# Editing a minibinder against the thioesterase YigI

The surface the binder covered on YigI, a bacterial medium/long-chain acyl-CoA thioesterase, took in strands near the start of the chain, a neighboring helix and the loop beyond it. The binder was a helical protein of 78 residues.

Target sequence: MKTVGASIIKVSAGEVSIRFRFDPDLTQQHGYIHAGIVSTVLDSACGYAAFSLMPDDAAVLTIEFKINLLSPAQGEWFEAIGRVKKPGRNITVTEGELYAHQGDTQKMVASMVGTMMAVYDRDQIHN

Starting binder: MTEDERIIIKLIRGFGFSKELAEELIERAERSEDPERALAMILEAAIAYDMVRKITGDEEEARRVGLEKLEEVRRRLQ

A model of the two together, with the target as the first chain:
Amino acid sequence: MKTVGASIIKVSAGEVSIRFRFDPDLTQQHGYIHAGIVSTVLDSACGYAAFSLMPDDAAVLTIEFKINLLSPAQGEWFEAIGRVKKPGRNITVTEGELYAHQGDTQKMVASMVGTMMAVYDRDQIHN
Amino acid sequence: MTEDERIIIKLIRGFGFSKELAEELIERAERSEDPERALAMILEAAIAYDMVRKITGDEEEARRVGLEKLEEVRRRLQ
């Protein structure tokens, strides 16, 4: 199985950037990056950003998101930036942006708002 | 240890890989000629697990791919 081939990038508290190059294996018809890949990369960037602020004993779960596919995802390389908008003990609100780069131009091709939930061992109710 | 390194270890452990592997990778990156590049290699390998899992839905395959890549990075940072 081929991976996305993502390169880093930036990882800091509450912000994660994922870069990857155009790869024909990631495309559908017409040479655009598949919408599923766009969604996956944005969900990951936002999820990692949220996870970076959660306690070490938490796992992260995306409970909802909305993605706007603003333009065809076409370019030489792409950057997905996920940022925490509002941290919380249980619920973290995130925003994500996907940029396509071609030569010296940059264009936002998708945006996301995501709600991430921290899951704790105690929250599982092991009784 | 830097904040970036803590977050990378946290991600690797969150994906279900051992803390010992994560800490060894960070230690090797710190000793390398280009620690920033080494940390990027580690994170790329760890993200491969998550990408395969989300794209294929096959947890066992994703874990195999992720571990294989993390072990490859470990060897390269020797």
């Amino acid at each position: 199985m081929k991976t996305v081939g993502a390169s880093i990038i930036k990882v800091s508290a509450g912000e994660v950037s994922i870069r990857f190059r155009f790869d024909p294996d990631l495309t559908q018809q017409h040479g655009y990056i598949h919408a599923g890949i766009v969604s996956t990369v944005l969900d990951s960037a936002c999820g990692y950003a949220a996870f970076s602020l959660m306690p070490d004993d938490a796992a992260v779960l995306t409970i909802e998101f909305k993605i706007n596919l603003l333009s065809p995802a076409q370019g030489e390389w792409f950057e997905a930036i996920g940022r925490v908008k509002k941290p919380g003990r249980n619920i973290t609100v995130t925003e994500g942006e996907l940029y396509a780069h071609q030569g010296d131009t940059q264009k936002m091709v998708a945006s996301m708002v995501g709600t991430m939930m921290a899951v704790y061992d105690r929250d599982q109710i092991h009784n | 240890m830097t904040e970036d390194e803590r977050i990378i270890i946290k991600l690797i452990r969150g994906f279900g890989f051992s803390k010992e592997l994560a800490e060894e990778l960070i230690e090797r990156a710190e000793r390398s000629e280009d620690p920033e590049r080494a940390l990027a290699m580690i994170l790329e390998a760890a993200i491969a697990y998550d990408m395969v899992r989300k794209i294929t839905g096959d947890e066992e395959e994703a874990r195999r791919v992720g571990l294989e890549k993390l072990e490859e990075v470990r060897r390269r940072l020797q």

Every structure and outcome here was computed, and none was measured in a laboratory. Each candidate carried edits to the working design, the best binder up to that point, and was compared with it.

## Aspartate 50 to lysine, methionine 51 to lysine

From what the model said, these edits likely diminished binding greatly. On the binder's third helix, Asp50 had hydrogen-bonded to target Ser44 and Tyr48, and Met51 had rested against target Val4. The candidate could not be placed reliably, leaving the lysines' contacts unknown.

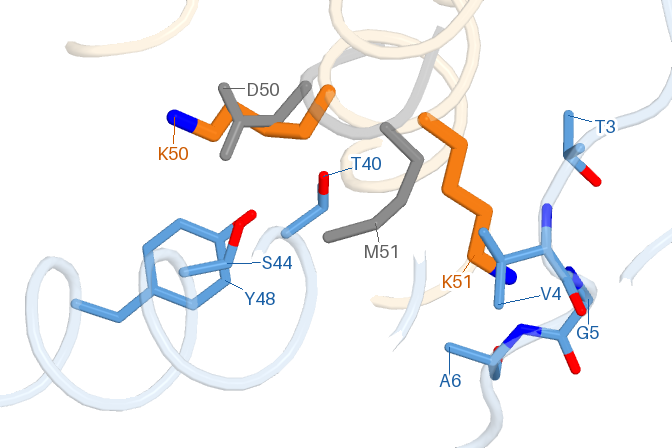
Aspartate 50 and methionine 51 to lysine, overlaid on the earlier pose near target Val4, Ser44 and Tyr48, with old side chains gray, new ones orange and target residues blue. Only one of the repeated predictions is pictured each time, with dashes for its possible hydrogen bonds; the text goes by what most predictions agree on, which may be fewer bonds.

## Leucine 11 to methionine, leucine 43 to methionine

Predicted affinity fell far below the working design's. In the first helix, Met11 kept the leucine's contacts with target Tyr48 and Phe51. In the third, Met43 kept target Val11 but lost Ile8. Flexible methionines may have fitted less snugly than branched leucines.

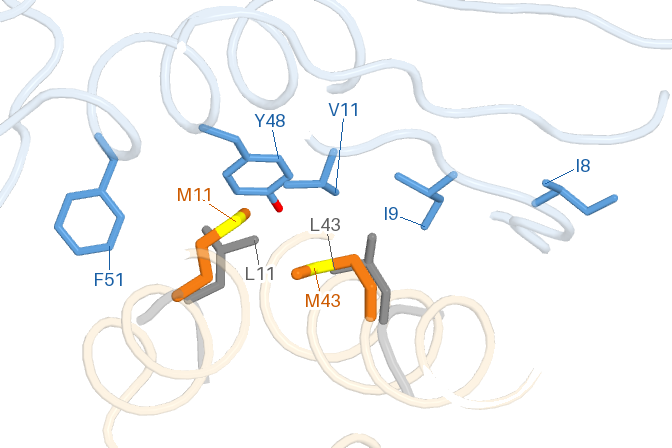
Leucines 11 and 43 to methionine, with target Ile8, Val11, Tyr48 and Phe51.

## Glutamate 44 to aspartate, methionine 51 to arginine

With these edits, recognition of the target was expected to deteriorate. Both new side chains hydrogen-bonded to target Ser7, replacing Glu44's contact with target Ala6 and Met51's with target Val4. Binder Ile55 also left target Ile37. The polar gains apparently did not repay the lost packing.

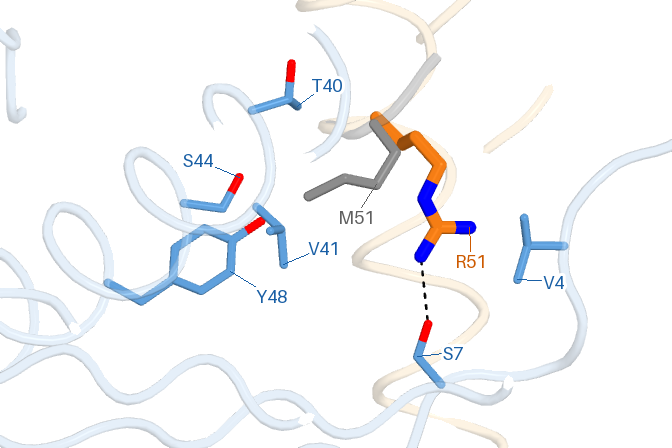
Methionine 51 to arginine, with target Val4 and Ser7.

## Isoleucine 47 to phenylalanine, aspartate 50 to glutamate

The computed result was weaker binding. Phe47 reached beyond the isoleucine's partner, target Tyr48, to Ala6, Ile8, Ile18 and Ser44. The longer Glu50, however, lost the hydrogen bonds to target Ser44 and Tyr48, which may have outweighed the ring's extra packing.

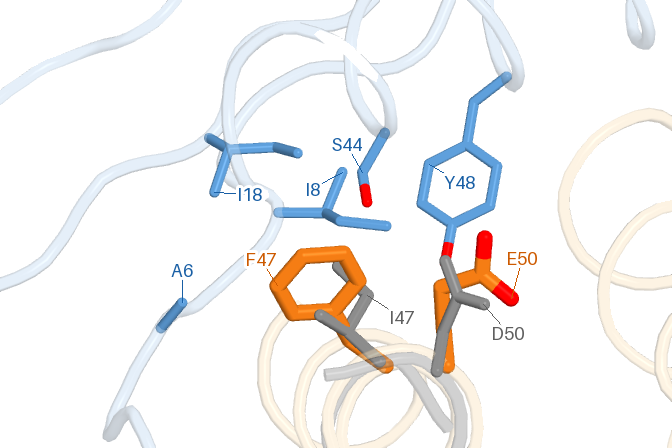
Isoleucine 47 to phenylalanine and aspartate 50 to glutamate, with target Ile18, Ser44 and Tyr48.

## Isoleucine 7 to methionine, lysine 10 to tryptophan

Judged against the working design, this first-helix pair gave greatly diminished predicted binding. Met7 kept the isoleucine's partners. Lys10 had formed a salt bridge with target Asp56 and hydrogen bonds to the backbone of Phe51 and Met54. Tryptophan merely leaned on target Phe51 and Asp56, and the pose shifted, suggesting a lost anchor.

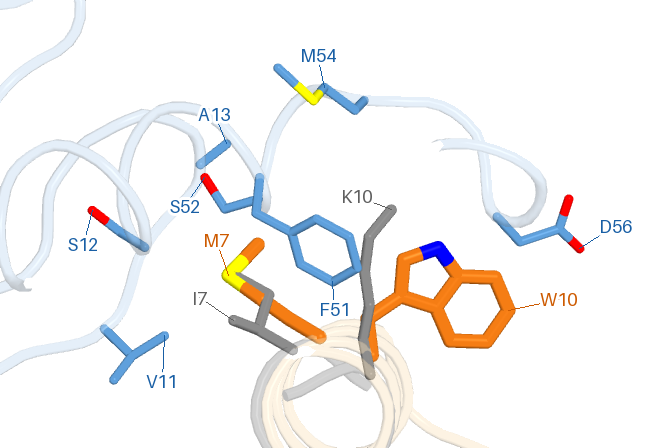
Isoleucine 7 to methionine and lysine 10 to tryptophan, with target Val11, Phe51 and Asp56.

## Leucine 11 to alanine, glutamate 61 to arginine

The model suggested that these edits likely diminished binding. Leu11 had nestled against target Tyr48 and Phe51, whereas alanine only grazed Phe51, probably leaving the rings poorly covered. In the fourth helix, Glu61 had brushed target Met1, and arginine found no lasting partner.

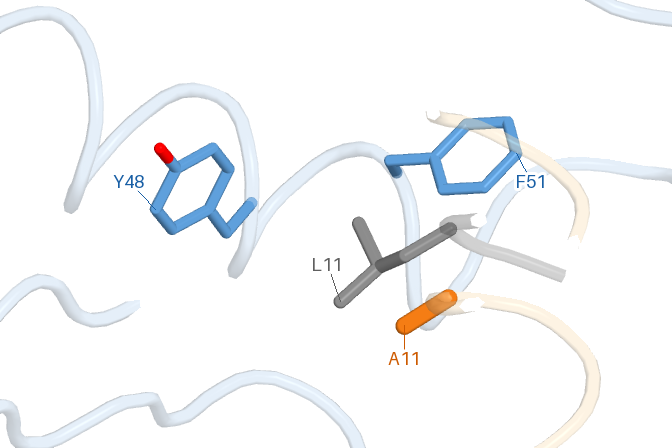
Leucine 11 to alanine, with target Tyr48 and Phe51.

## Valine 52 to serine, lysine 54 to tyrosine

Modelled affinity dropped sharply. Serine gave up the valine's contacts with target Met1 and Thr3. Tyrosine stayed against target Thr40 but lost the lysine's salt bridge to Asp43 and hydrogen bond to Ser44. Either loss could have been responsible.

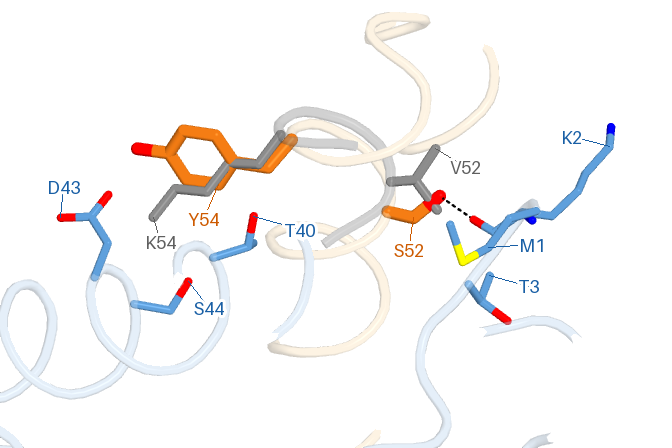
Valine 52 to serine and lysine 54 to tyrosine, with target Thr3, Thr40 and Asp43.

## Lysine 10 to leucine, glutamate 44 to methionine

Recognition was predicted to deteriorate severely with these edits, and no dependable pose emerged. Glu44 had lain against target Ala6. Leucine could not supply Lys10's salt bridge or side-chain hydrogen bonds, a plausible cause that this pair did not isolate.

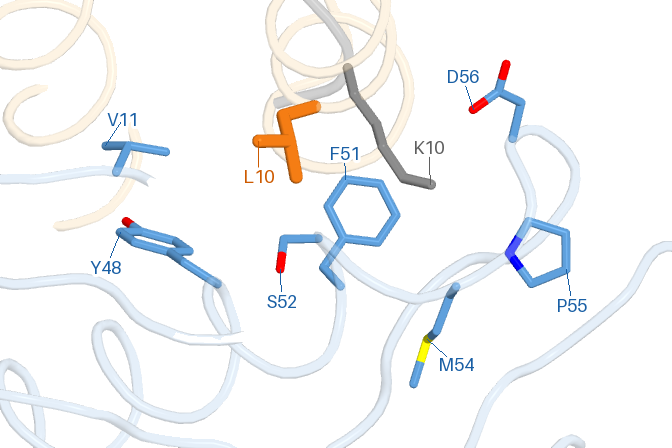
Lysine 10 to leucine, overlaid on the earlier pose near target Phe51, Met54 and Asp56.

## Lysine 10 to tyrosine, phenylalanine 15 to alanine

Weaker binding was computed for this candidate. Tyr10 met target Phe51 and Ala59 and hydrogen-bonded to the backbone of Val60, but the salt bridge was gone. Ala15 lost the phenylalanine's contact with target Tyr48, so both charge pairing and aromatic packing may have suffered.

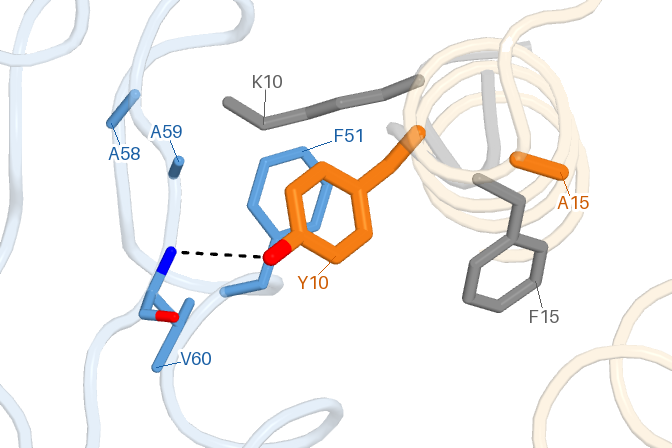
Lysine 10 to tyrosine and phenylalanine 15 to alanine, with the old binder overlaid on the new pose near target Phe51, Ala59 and Val60.

## Leucine 43 to valine, aspartate 50 to phenylalanine

Relative to the working design, these edits greatly diminished predicted binding, and the binder's placement became uncertain. Valine was perhaps too short to reach target Ile8 and Val11, while phenylalanine could not reproduce Asp50's hydrogen bonds.

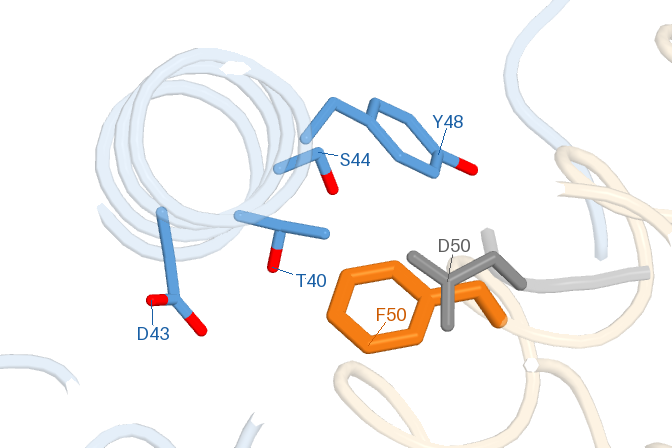
Aspartate 50 to phenylalanine, with target Ser44 and Tyr48.

## Glutamate 3 to aspartate, glutamate 44 to glutamine

According to the model, this pair likely diminished binding. Asp3 lost a faint contact with target Ala13. Gln44 kept target Ala6, hydrogen-bonded to its backbone and also touched Ser7. These contacts did not explain the decline.

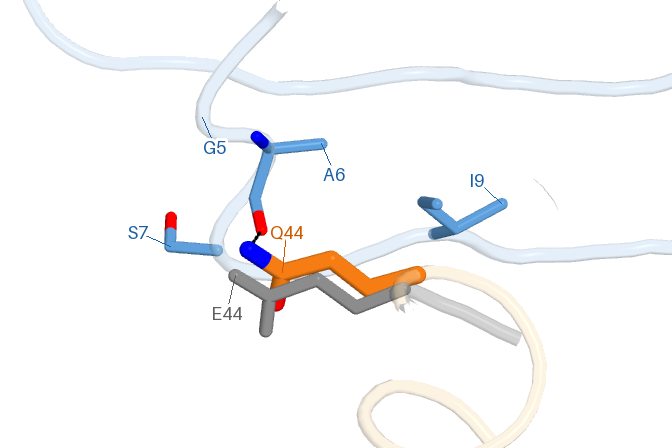
Glutamate 44 to glutamine, with target Ala6 and Ser7.

## Phenylalanine 15 to tyrosine, alanine 48 to methionine

Predicted affinity declined. Tyr15 kept the packing against target Tyr48 and added a hydrogen bond, while position 48 traded a glancing contact with target Thr3 for one with Val4. Binder Leu43 and Met51 lost target Val11 and Val4 respectively, possibly offsetting the new bond.

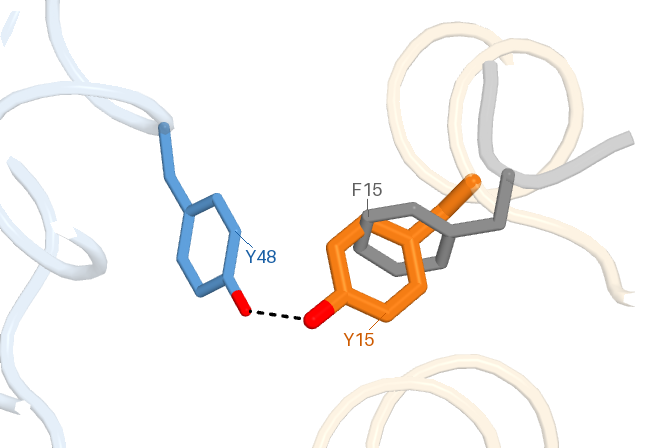
Phenylalanine 15 to tyrosine, with target Tyr48.

## Isoleucine 7 to valine, methionine 51 to histidine

With this pair, recognition was expected to worsen. The smaller Val7 kept target Val11 and Ser52 but lost Ser12 and Ala13. His51 retained target Val4, reached Thr40 and hydrogen-bonded to Ser44, evidently without making up the difference.

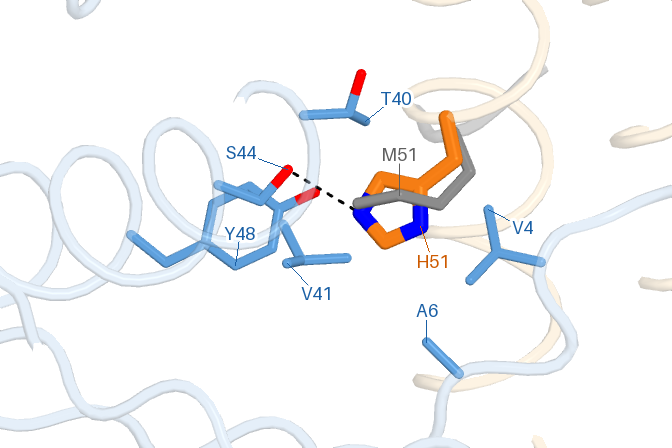
Methionine 51 to histidine, with target Val4, Thr40 and Ser44.

## Glutamate 44 to glutamine, valine 65 to alanine

Tighter binding was computed, and this candidate became the working design. Position 44 moved from target Ala6 to Ser7, and Ala65 settled against target Thr3, which valine had only skimmed. Binder Ile8 and Leu11 gained target Val11, and Phe15 gained target Phe51, though Lys54's salt bridge was among the losses. Gln44 had also appeared in a poorer candidate, so it could not simply take the credit.

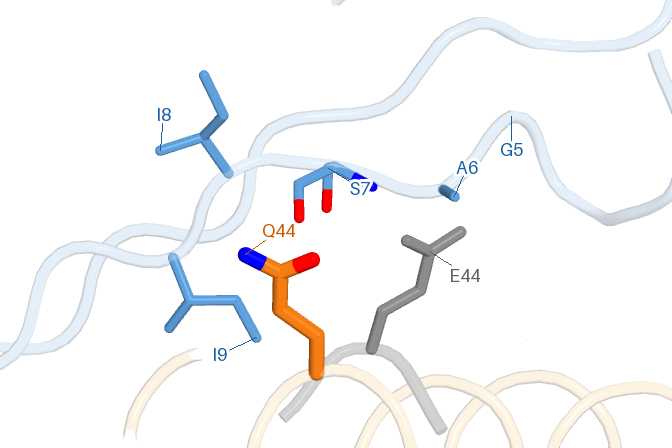
Glutamate 44 to glutamine, with target Ala6, Ser7 and Ile8.

## Glutamate 5 to methionine, glutamine 44 to glutamate

Judged against the new working design, these edits improved predicted binding, and both were carried forward. The restored Glu44 kept target Ser7 and added packing and a backbone hydrogen bond at Ile8. Neither residue at position 5 touched the target consistently, so any effect there was presumably indirect.

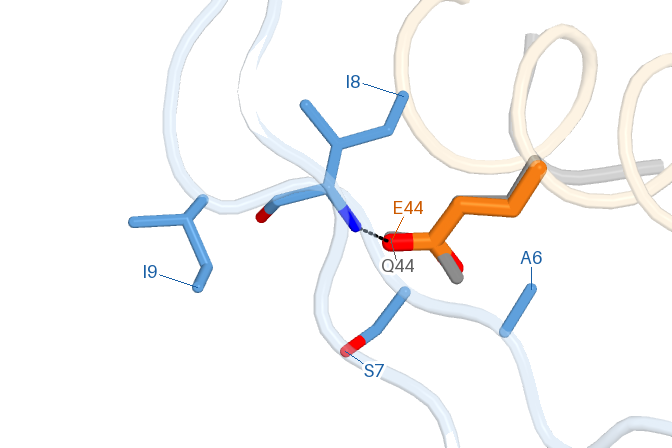
Glutamine 44 to glutamate, with target Ser7 and Ile8.

## Phenylalanine 15 to leucine, arginine 64 to proline

From what the model said, these edits likely had little effect on binding, and they were not kept. Leu15 held target Tyr48 but lost Phe51, and Pro64 dropped a marginal contact with target Met1. Binder Ile47 gained target Ala6 and Phe20, perhaps compensating.

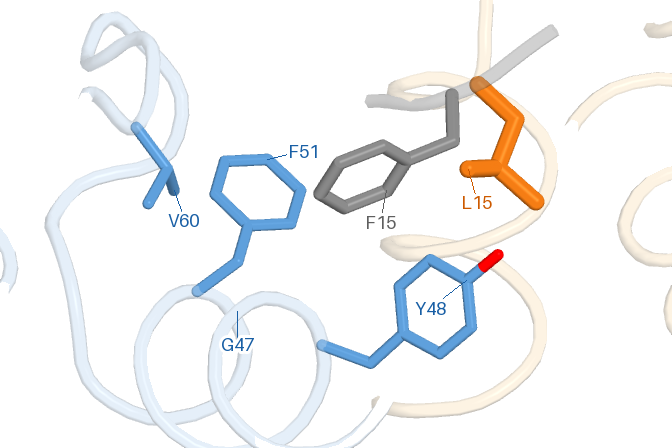
Phenylalanine 15 to leucine, with target Tyr48 and Phe51.

## Alanine 40 to glutamate, alanine 65 to valine

Modelled affinity rose, and both edits were kept. Glu40, in the third helix, lay against target Ile8, which alanine had hardly reached. Ala65 had by then lost steady contact, and the restored valine only brushed target Lys2 and Thr3. Binder Asp4 gained target Ser12, and Glu44 and Ile47 gained target Ala6. Fuller coverage of the strands may explain the improvement.

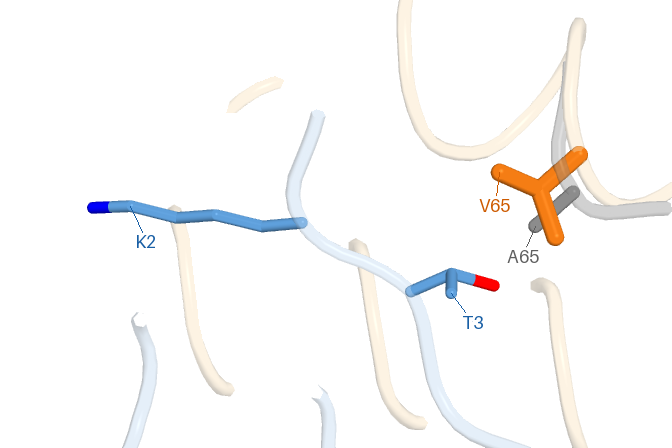
Alanine 65 to valine, with target Lys2 and Thr3.

## The resulting design and what the target wanted

That last candidate was the best overall, with a confidently modelled interface and far better predicted binding than the start. Because positions 44 and 65 had reverted, its only net edits were glutamate 5 to methionine and alanine 40 to glutamate.

Final binder: MTEDMRIIIKLIRGFGFSKELAEELIERAERSEDPERALEMILEAAIAYDMVRKITGDEEEARRVGLEKLEEVRRRLQ

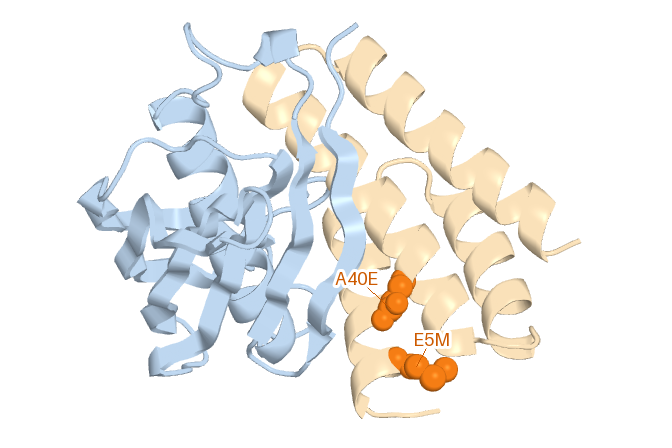
The final complex, with the target pale blue, the binder pale orange and side chains differing from the start as orange spheres.

Since edits always came in pairs, lessons about single positions remained inferences. On the first helix, the predictions favored branched hydrophobic side chains at Ile7, against target Val11 to Ala13, and at Leu11, against target Tyr48 and Phe51. Position 15 seemed to need a sizable nonpolar residue beside those rings, with leucine tolerated. Lys10 supplied reach and positive charge for target Asp56 and the nearby backbone.

On the third helix, the predictions favored short, acidic Asp50 for hydrogen bonding to target Tyr48, and Lys54 beside target Thr40 and Ser44. Nonpolar Leu43, Ile47, Met51, Val52 and Ile55 covered the target's strands and helix, while the long side chains of Glu40 and Glu44 lay against target Ile8.

The predictions argued against replacing Lys10 or Asp50, shrinking Ile7 or Leu11, and putting charged or polar residues at positions 51 and 52. They also argued against trading existing packing for a new hydrogen bond, which repeatedly accompanied weaker modelled binding.